# Substitutions in a nanobody against an Omphalotaceae protein

The target was the Omphalotaceae protein annotated as Tat pathway signal sequence, or possibly one domain of it.

Target sequence: MVCTNFEPSPSLTSLVYSPAHTAFRYEVHQFSASFGSYITEYQGPPTEALDEKWHDLYRYGISQISGSEAEKLVDKTVPIPGDEDNYIISLEVFHQLHCLNLLRKSLYPDHYPTELFIHLEHCVDIIRQALLCNVDITPIPWRWSEFGQITVPRMDGSHGCVDFASIQKWAYDHQLRTEFNSSINLDLGSGVTSNQE

Starting nanobody, numbered sequentially along the chain: EVQLVESGGGLVQPGRSLTLSCAASGFTLSMYEMGWYRQAPGKQRELVAAIDSRYTYYIDSVRGRFTISRDNAKNSIYLQMNSLRPEDTALYYCARFDREEFFGFLRLYWGQGTQVTVSS

Here is the predicted structure of the unmutated complex.
């Protein structure tokens, strides 16, 4: 249970209903400097292992929720064919991570297929919007570097964060587990492929 | 060719235990979420348990009684079923989840199934 002597602004988590709100847990998380000996497993030239690490961040990007949860959504979503008590959503953080991974891949055009320009522009803008929506005001202190003989920002600061592992566990538990094909027009009934527009 | 071969089913008395196995071939098991589904006569196939590299999932009716596990070296998953009840009687299927990023789909690959019958 999240500690109750911290009262986050109700406007951040209560203004737009999310069925994943029950998985919110707050923590202090220390960043890696992501430089020198502190390079993380999410960095470096492309390998299969690196790609798997990135995909693992957002692989639970399609969730199913109950009808009572779906009724609370500001914008309605579709039911699952053959499982009409359940509805499909995605959480924004997983789409944002997918977008960031597309941007990472674009740094290595010799390795990855070229992504369409419009998709990359979309991904840049989605990340801009996400950062502006969830403003991180953690102070970055500066320190003297004896090696460099200059004052530099400290990149390994502690941040107040939502525990991503808790959100990821919620997403795993609520993964879509009924067969689904998004290319089938559900208004025409199950099993009908729709190019009829 | 993707193949999933279930084994270990049988006839058991209520309260007893059974271990199901699923041998996978044609793909690297550790790269996919895997699961066990079951289908009782006259009912729809339902998820029982799932496992990937990080998490496990169980439906409420089996939580605490069934344990899913995997052995990547043998390219296999298992379902340990304890405290079996007559309502656990079903054809049990091993499944691989094929998921597409955001605008895709979920497709399930199935084995042939192994029958579990719990009766006195």
């Amino acid at each position: 249970m999240v500690c109750t002597n911290f009262e986050p602004s109700p406007s951040l988590t209560s203004l737009v209903y999310s069925p994943a709100h029950t998985a919110f847990r707050y923590e202090v998380h220390q960043f890696s400097a992501s430089f020198g000996s502190y390079i993380t497993e999410y960095q470096g030239p492309p390998t299969e292992a690196l790609d798997e690490k990135w995909h693992d961040l957002y692989r639970y990007g399609i969730s199913q929720i109950s009808g009572s949860e779906a009724e609370k959504l500001v914008d309605k979503t579709v039911p699952i064919p053959g499982d009409e008590d359940n509805y499909i959503i995605s959480l924004e953080v997983f789409h944002q991570l997918h977008c960031l991974n597309l941007l990472r891949k674009s740094l290595y055009p010799d390795h990855y297929p070229t992504e369409l320009f419009i998709h990359l522009e979309h991904c840049v803008d989605i990340i801009r919007q996400a950062l502006l929506c969830n403003v991180d005001i953690t102070p970055i202190p500066w320190r003297w570097s004896e090696f460099g003989q200059i004052t530099v920002p400290r990149m390994d600061g502690s941040h107040g964060c939502v525990d991503f592992a808790s959100i990821q566990k919620w997403a795993y538990d609520h993964q879509l587990r009924t067969e689904f094909n998004s290319s089938i027009n559900l208004d025409l009934g199950s099993g009908v492929t729709s190019n009829q527009e | 060719e993707v193949q999933l071969v279930e084994s270990g089913g049988g006839l058991v008395q209520p309260g007893r235990s059974l271990t199901l196995s699923c041998a996978a071939s044609g793909f690297t098991l550790s790269m996919y979420e895997m699961g066990w589904y079951r289908q009782a006569p006259g009912k729809q196939r339902e998820l029982v348990a799932a496992i990937d590299s990080r998490y496990t999932y169980y439906i409420d009716s089996v939580r605490g009684r069934f344990t899913i596990s995997r052995d990547n070296a043998k390219n296999s998953i298992y379902l340990q079923m304890n405290s079996l009840r007559p309502e656990d009687t079903a054809l049990y299927y091993c499944a691989r989840f094929d998921r597409e990023e955001f605008f895709g789909f979920l497709r399930l690959y199935w084995g042939q199934g192994t029958q579990v019958t719990v009766s006195s």

All structures, and all judgments of whether a substitution strengthened, weakened or preserved binding, were computed rather than measured.

## Tyr55 to Trp

Changing Tyr55 to Trp in the binder's CDR2 was computed to be favorable relative to the starting design. Tyrosine had rested against target residues Tyr60, Gln168, Lys169 and Tyr172 and hydrogen-bonded to Gln168. Tryptophan kept those neighbors without the hydrogen bond, which suggests that a broad aromatic surface mattered more here than the hydroxyl. This variant became the reference.

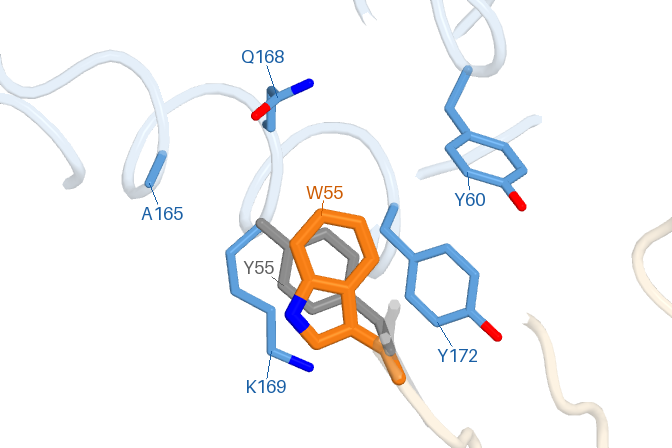
Tyr55 to Trp, with the old side chain in gray, the new one in orange, and target residues Tyr60, Gln168, Lys169 and Tyr172 in blue. Throughout, dashed lines are the polar contacts of just the one model drawn; the description keeps to bonds found in a majority of the models.

## Arg99 to Pro

With Arg99 changed to Pro in CDR3, the binder came out far behind the reference in the prediction. Arginine had touched target Arg59 and Tyr60 and hydrogen-bonded to Gln175, despite the like charge of target Arg177 nearby. The variant could not be placed reliably on the target. Proline lacks arginine's reach and hydrogen-bond donors, and it may also have distorted the loop.

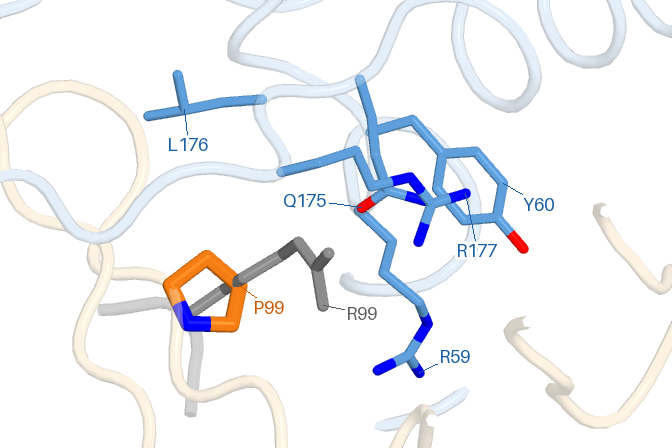
Arg99 to Pro, beside target Arg59, Tyr60, Gln175 and Arg177.

## Glu33 to Phe

The CDR1 substitution Glu33 to Phe was computed to be strongly unfavorable. Glutamate had formed a salt bridge with target Arg177 and hydrogen bonds with Tyr172 and Gln175. No dependable model of the complex emerged with phenylalanine, whose bulky, nonpolar ring was probably a poor match for partners that had been donating hydrogen bonds to a carboxylate.

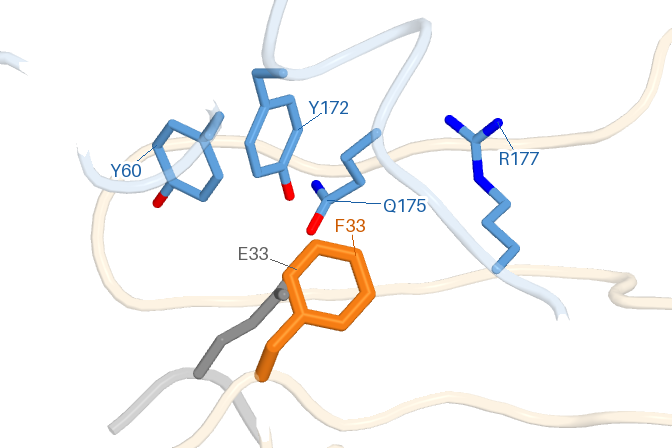
Glu33 to Phe, with target Tyr172, Gln175 and Arg177.

## Asp52 to Val

Asp52 to Val, in CDR2, came out far behind in the prediction. Aspartate had hydrogen-bonded to target Tyr60, which a valine side chain cannot do. Losing that bond is a plausible cause, although the variant's position on the target was too uncertain to show new contacts. The reference still carried only Tyr55 to Trp.

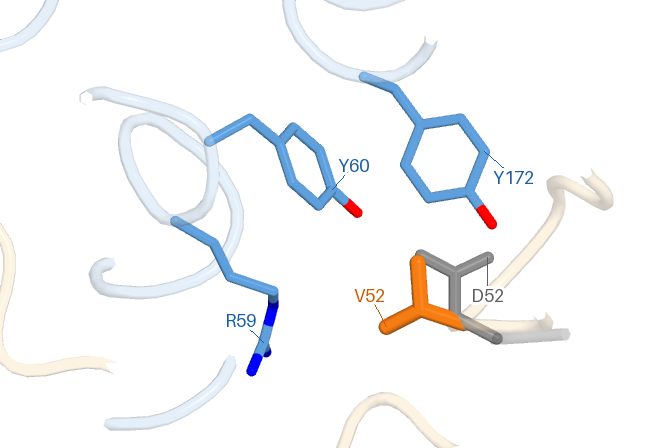
Asp52 to Val, near target Arg59, Tyr60 and Tyr172.

## Tyr57 to Glu and Phe105 to Ser

A variant combining Tyr57 to Glu in CDR2 with Phe105 to Ser in CDR3 came out ahead in the prediction. Glu57 preserved the tyrosine's contact with target Tyr172, reached Asp173 and added a salt bridge to Arg177. Where Phe105 had only grazed target Phe180 and Asn181, serine hydrogen-bonded to the Phe180 backbone and to both the backbone and side chain of Ser182.

Either set of polar interactions could have helped, and neither substitution was tested alone. Both were carried into the new reference.

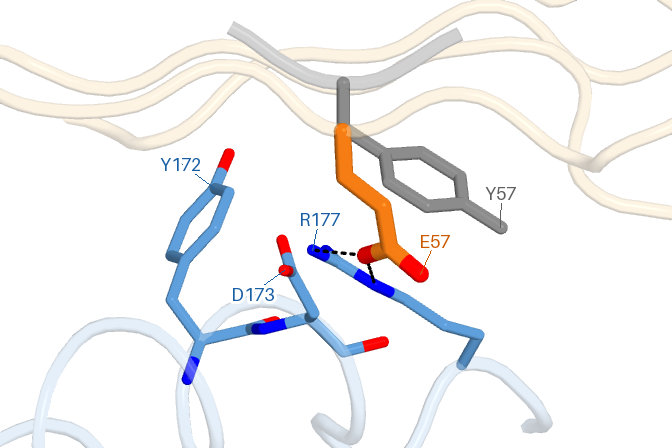
Tyr57 to Glu, alongside target Tyr172, Asp173 and Arg177.

## Phe103 to Pro

In CDR3, Phe103 to Pro was computed to be favorable. Phenylalanine had lain against target Ser90 and His95, whereas proline only brushed Ser182, and the binder's Ser105 lost its hydrogen bonds to the target. In exchange, binder Glu101 gained a hydrogen bond to target His55 and contact with Arg59, while binder Trp55 regained a contact with target Gln168 that the previous variant had lost.

Proline may therefore have acted indirectly, by favoring a loop shape that presented its neighbors better. This variant became the reference.

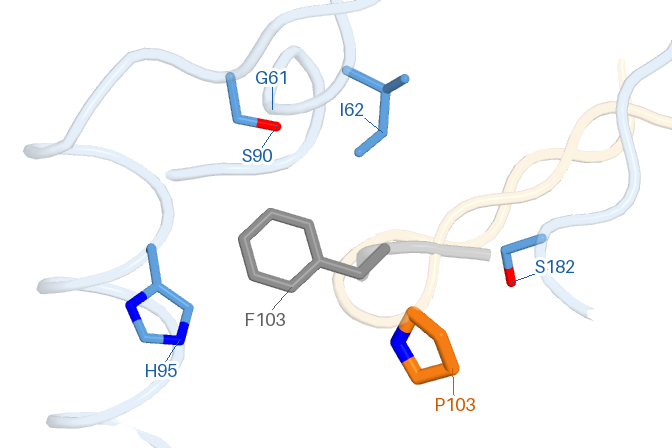
Phe103 to Pro, with target Ser90, His95 and Ser182.

## Arg107 to Lys

The prediction put Arg107 to Lys, in CDR3, about level with the reference. Arginine had made only marginal contact with target Glu179, and lysine formed a salt bridge to it. An ion pair at the edge of an interface often yields little because water competes for both charges, which may have been the case here. Arg107 was retained.

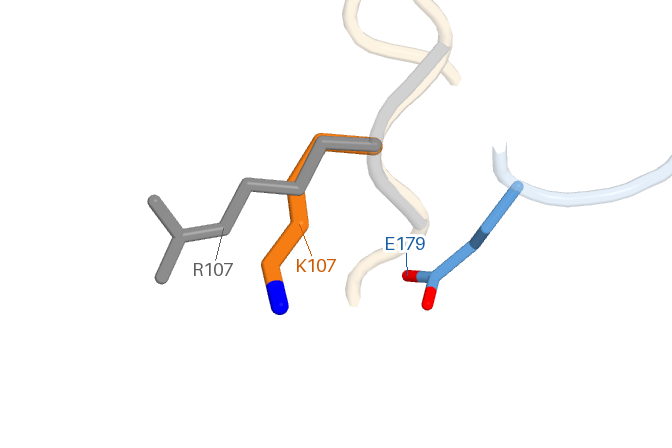
Arg107 to Lys, next to target Glu179.

## Leu106 to Pro and Leu108 to Asp

Together, the CDR3 substitutions Leu106 to Pro and Leu108 to Asp were computed to be highly unfavorable. Leu106 had lain along the target loop from Leu176 to Glu179 and shared a backbone hydrogen bond with Phe180. Leu108 had touched target Glu179 and bonded to it through its own backbone.

The variant had no reliably modeled binding arrangement. Proline, which has no amide hydrogen, may have disrupted the backbone pairing, and aspartate may have repelled Glu179, but these effects could not be separated.

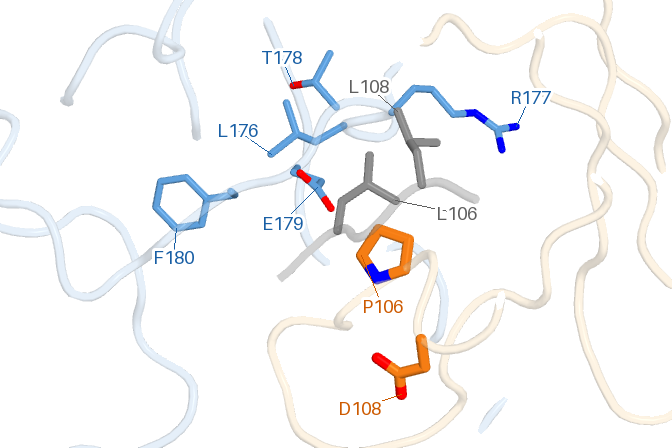
Leu106 to Pro and Leu108 to Asp, along target residues Leu176 through Phe180.

## Glu101 to Asp and Arg107 to Lys

Pairing Glu101 to Asp with Arg107 to Lys left the binder behind the reference in the prediction. The shorter Asp101 still touched target Arg59 but lost His55, hydrogen-bonding instead to the backbone of Gly61. Lys107 only skimmed target Glu179 this time. Because the lysine had been neutral alone, shortening the acid at position 101 was the likelier cause.

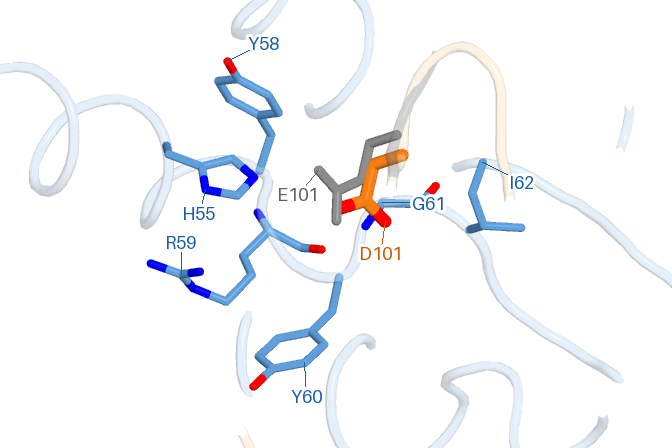
Glu101 to Asp, among target His55, Arg59 and Gly61.

## Leu106 to Gly

On its own, Leu106 to Gly was computed to be strongly unfavorable. Glycine kept the backbone hydrogen bond to target Phe180 but gave up the side-chain contacts from Leu176 to Glu179. The binder's framework residue Tyr37 also lost its bond to the backbone of target Arg177. Backbone pairing alone thus appeared insufficient, and the leucine probably both covered the target loop and steadied CDR3.

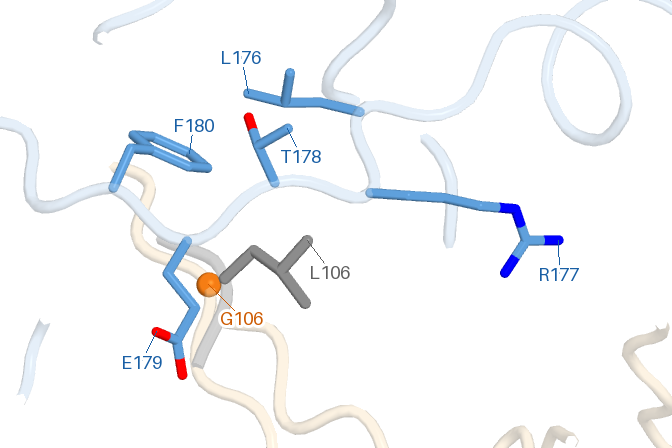
Leu106 to Gly, beside the target loop from Leu176 to Phe180.

## Asp52 to Gly and Glu101 to Asp

The variant bearing Asp52 to Gly and Glu101 to Asp came out far behind in the prediction. In the reference, Asp52 hydrogen-bonded to target Tyr60 and touched Tyr172, while Glu101 engaged target His55 and Arg59. The new complex was too uncertain to interpret. The setback exceeded that of the earlier Asp101 variant, which, together with the valine result, suggested a need for aspartate at position 52.

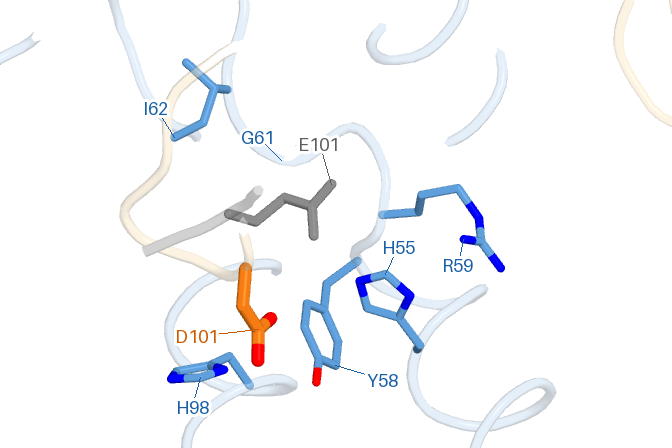
Glu101 to Asp, with target His55, Tyr58, Arg59 and His98.

## Phe102 to Ala and Leu106 to Lys

Changing Phe102 to Ala and Leu106 to Lys, both in CDR3, was computed to be very unfavorable. Phe102 had nestled among target Gly61, Ser90, Phe94, His95 and His98, whereas alanine scarcely reached His98. Lys106 kept the backbone bond to target Phe180 and added hydrogen bonds to Gln175 and the Leu176 backbone, but lost contact from Arg177 to Glu179.

The binder also shifted on the target. The new polar bonds apparently could not make up for the lost nonpolar contact, though each substitution's share remained unknown.

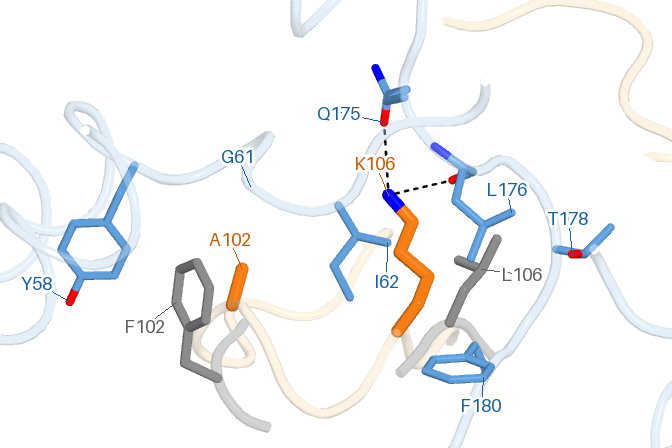
Phe102 to Ala and Leu106 to Lys, with target Tyr58, Gly61, Gln175, Leu176 and Phe180.

## Phe97 to Ile and Leu106 to Val

Phe97 to Ile with Leu106 to Val, again in CDR3, fell far behind in the prediction. Phe97 had leaned on target Arg177, but isoleucine found no lasting contact. Val106 kept target Leu176, Thr178 and the backbone bond to Phe180 while losing Arg177 and Glu179. Binder Glu33 also lost its salt bridge to Arg177 and its hold on target Tyr172. Hydrophobic character alone seemed insufficient when both side chains became smaller and branched close to the backbone.

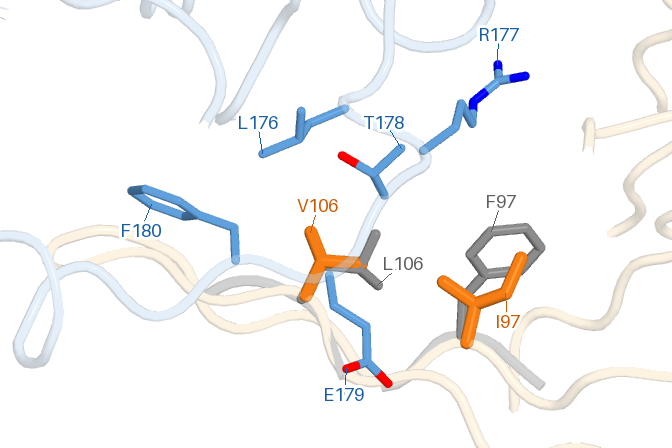
Phe97 to Ile and Leu106 to Val, along target residues Leu176 through Phe180.

## Thr56 to Gln and Glu101 to Asp

The combination of Thr56 to Gln in CDR2 and Glu101 to Asp in CDR3 was computed to be unfavorable. Position 56 made only glancing contact with target Lys169 and Tyr172 before and after. Asp101 lost the hydrogen bond to target His55 and merely brushed His55 and Tyr58, and binder Trp55 lost contact with target Tyr60. The result again fitted a need for glutamate's length, without excluding an effect of Gln56.

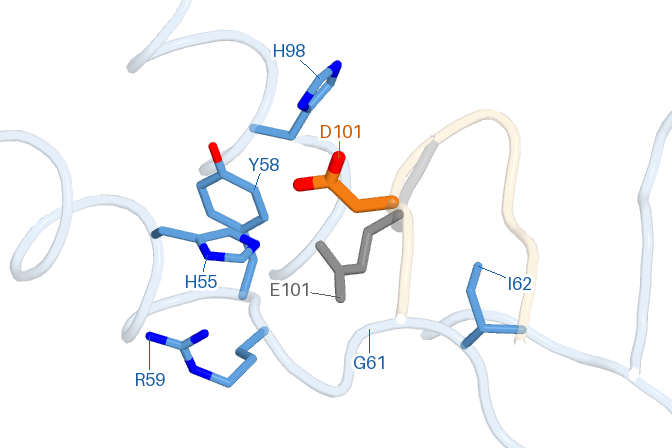
Glu101 to Asp, near target His55, Tyr58 and Arg59.

## Ile51 to Leu and Phe97 to Leu

With Ile51 to Leu in CDR2 and Phe97 to Leu in CDR3, the variant came out behind in the prediction. The backbone hydrogen bond from position 51 to target Tyr172 gave way to a faint contact, and Leu97 did not maintain the ring's contact with target Arg177. Binder Glu33 lost its hold on Tyr172, as in the Ile97 variant. Phe97 may therefore have helped organize this region, although it was never changed alone.

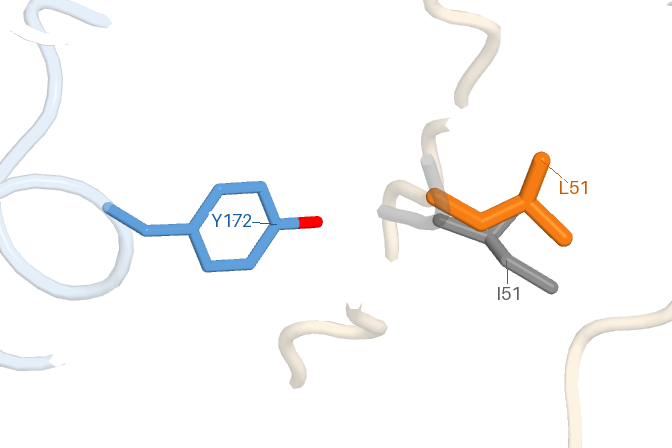
Ile51 to Leu, beside target Tyr172.

## The final design and what the target favors

The best design carried Tyr55 to Trp, Tyr57 to Glu, Phe103 to Pro and Phe105 to Ser. It came out far ahead of the starting design in the prediction, and its interface was modeled with moderate confidence.

Final sequence: EVQLVESGGGLVQPGRSLTLSCAASGFTLSMYEMGWYRQAPGKQRELVAAIDSRWTEYIDSVRGRFTISRDNAKNSIYLQMNSLRPEDTALYYCARFDREEFPGSLRLYWGQGTQVTVSS

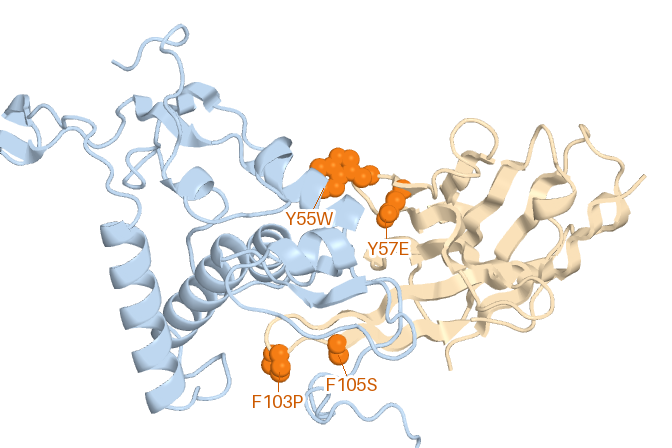
The final complex, with the target in pale blue, the binder in pale orange and the side chains that differ from the start as orange spheres.

The predictions favored a binder that surrounded target Tyr172, Gln175 and Arg177 with complementary groups. Glu33 paired with Arg177, Phe97 laid a ring against it, Arg99 reached Gln175, and Asp52 touched Tyr172 while bonding to target Tyr60. Glu57 offered Arg177 another acid, although its benefit was seen only together with Ser105. At binder position 55, tryptophan was preferred to tyrosine against the target helix bearing Gln168 and Tyr172.

Along the rest of CDR3, the predictions favored leucine at 106 against the target's Leu176 to Phe180 loop and proline at 103. Paired substitutions also pointed to an aromatic ring at 102 and an acid at 101 long enough to reach target His55. The changes to avoid were removing the acids at 33 and 52, putting proline at 99, and trimming Leu106 or, less certainly, Phe97, Glu101 and Phe102. An added salt bridge or hydrogen bond did not by itself ensure better predicted binding.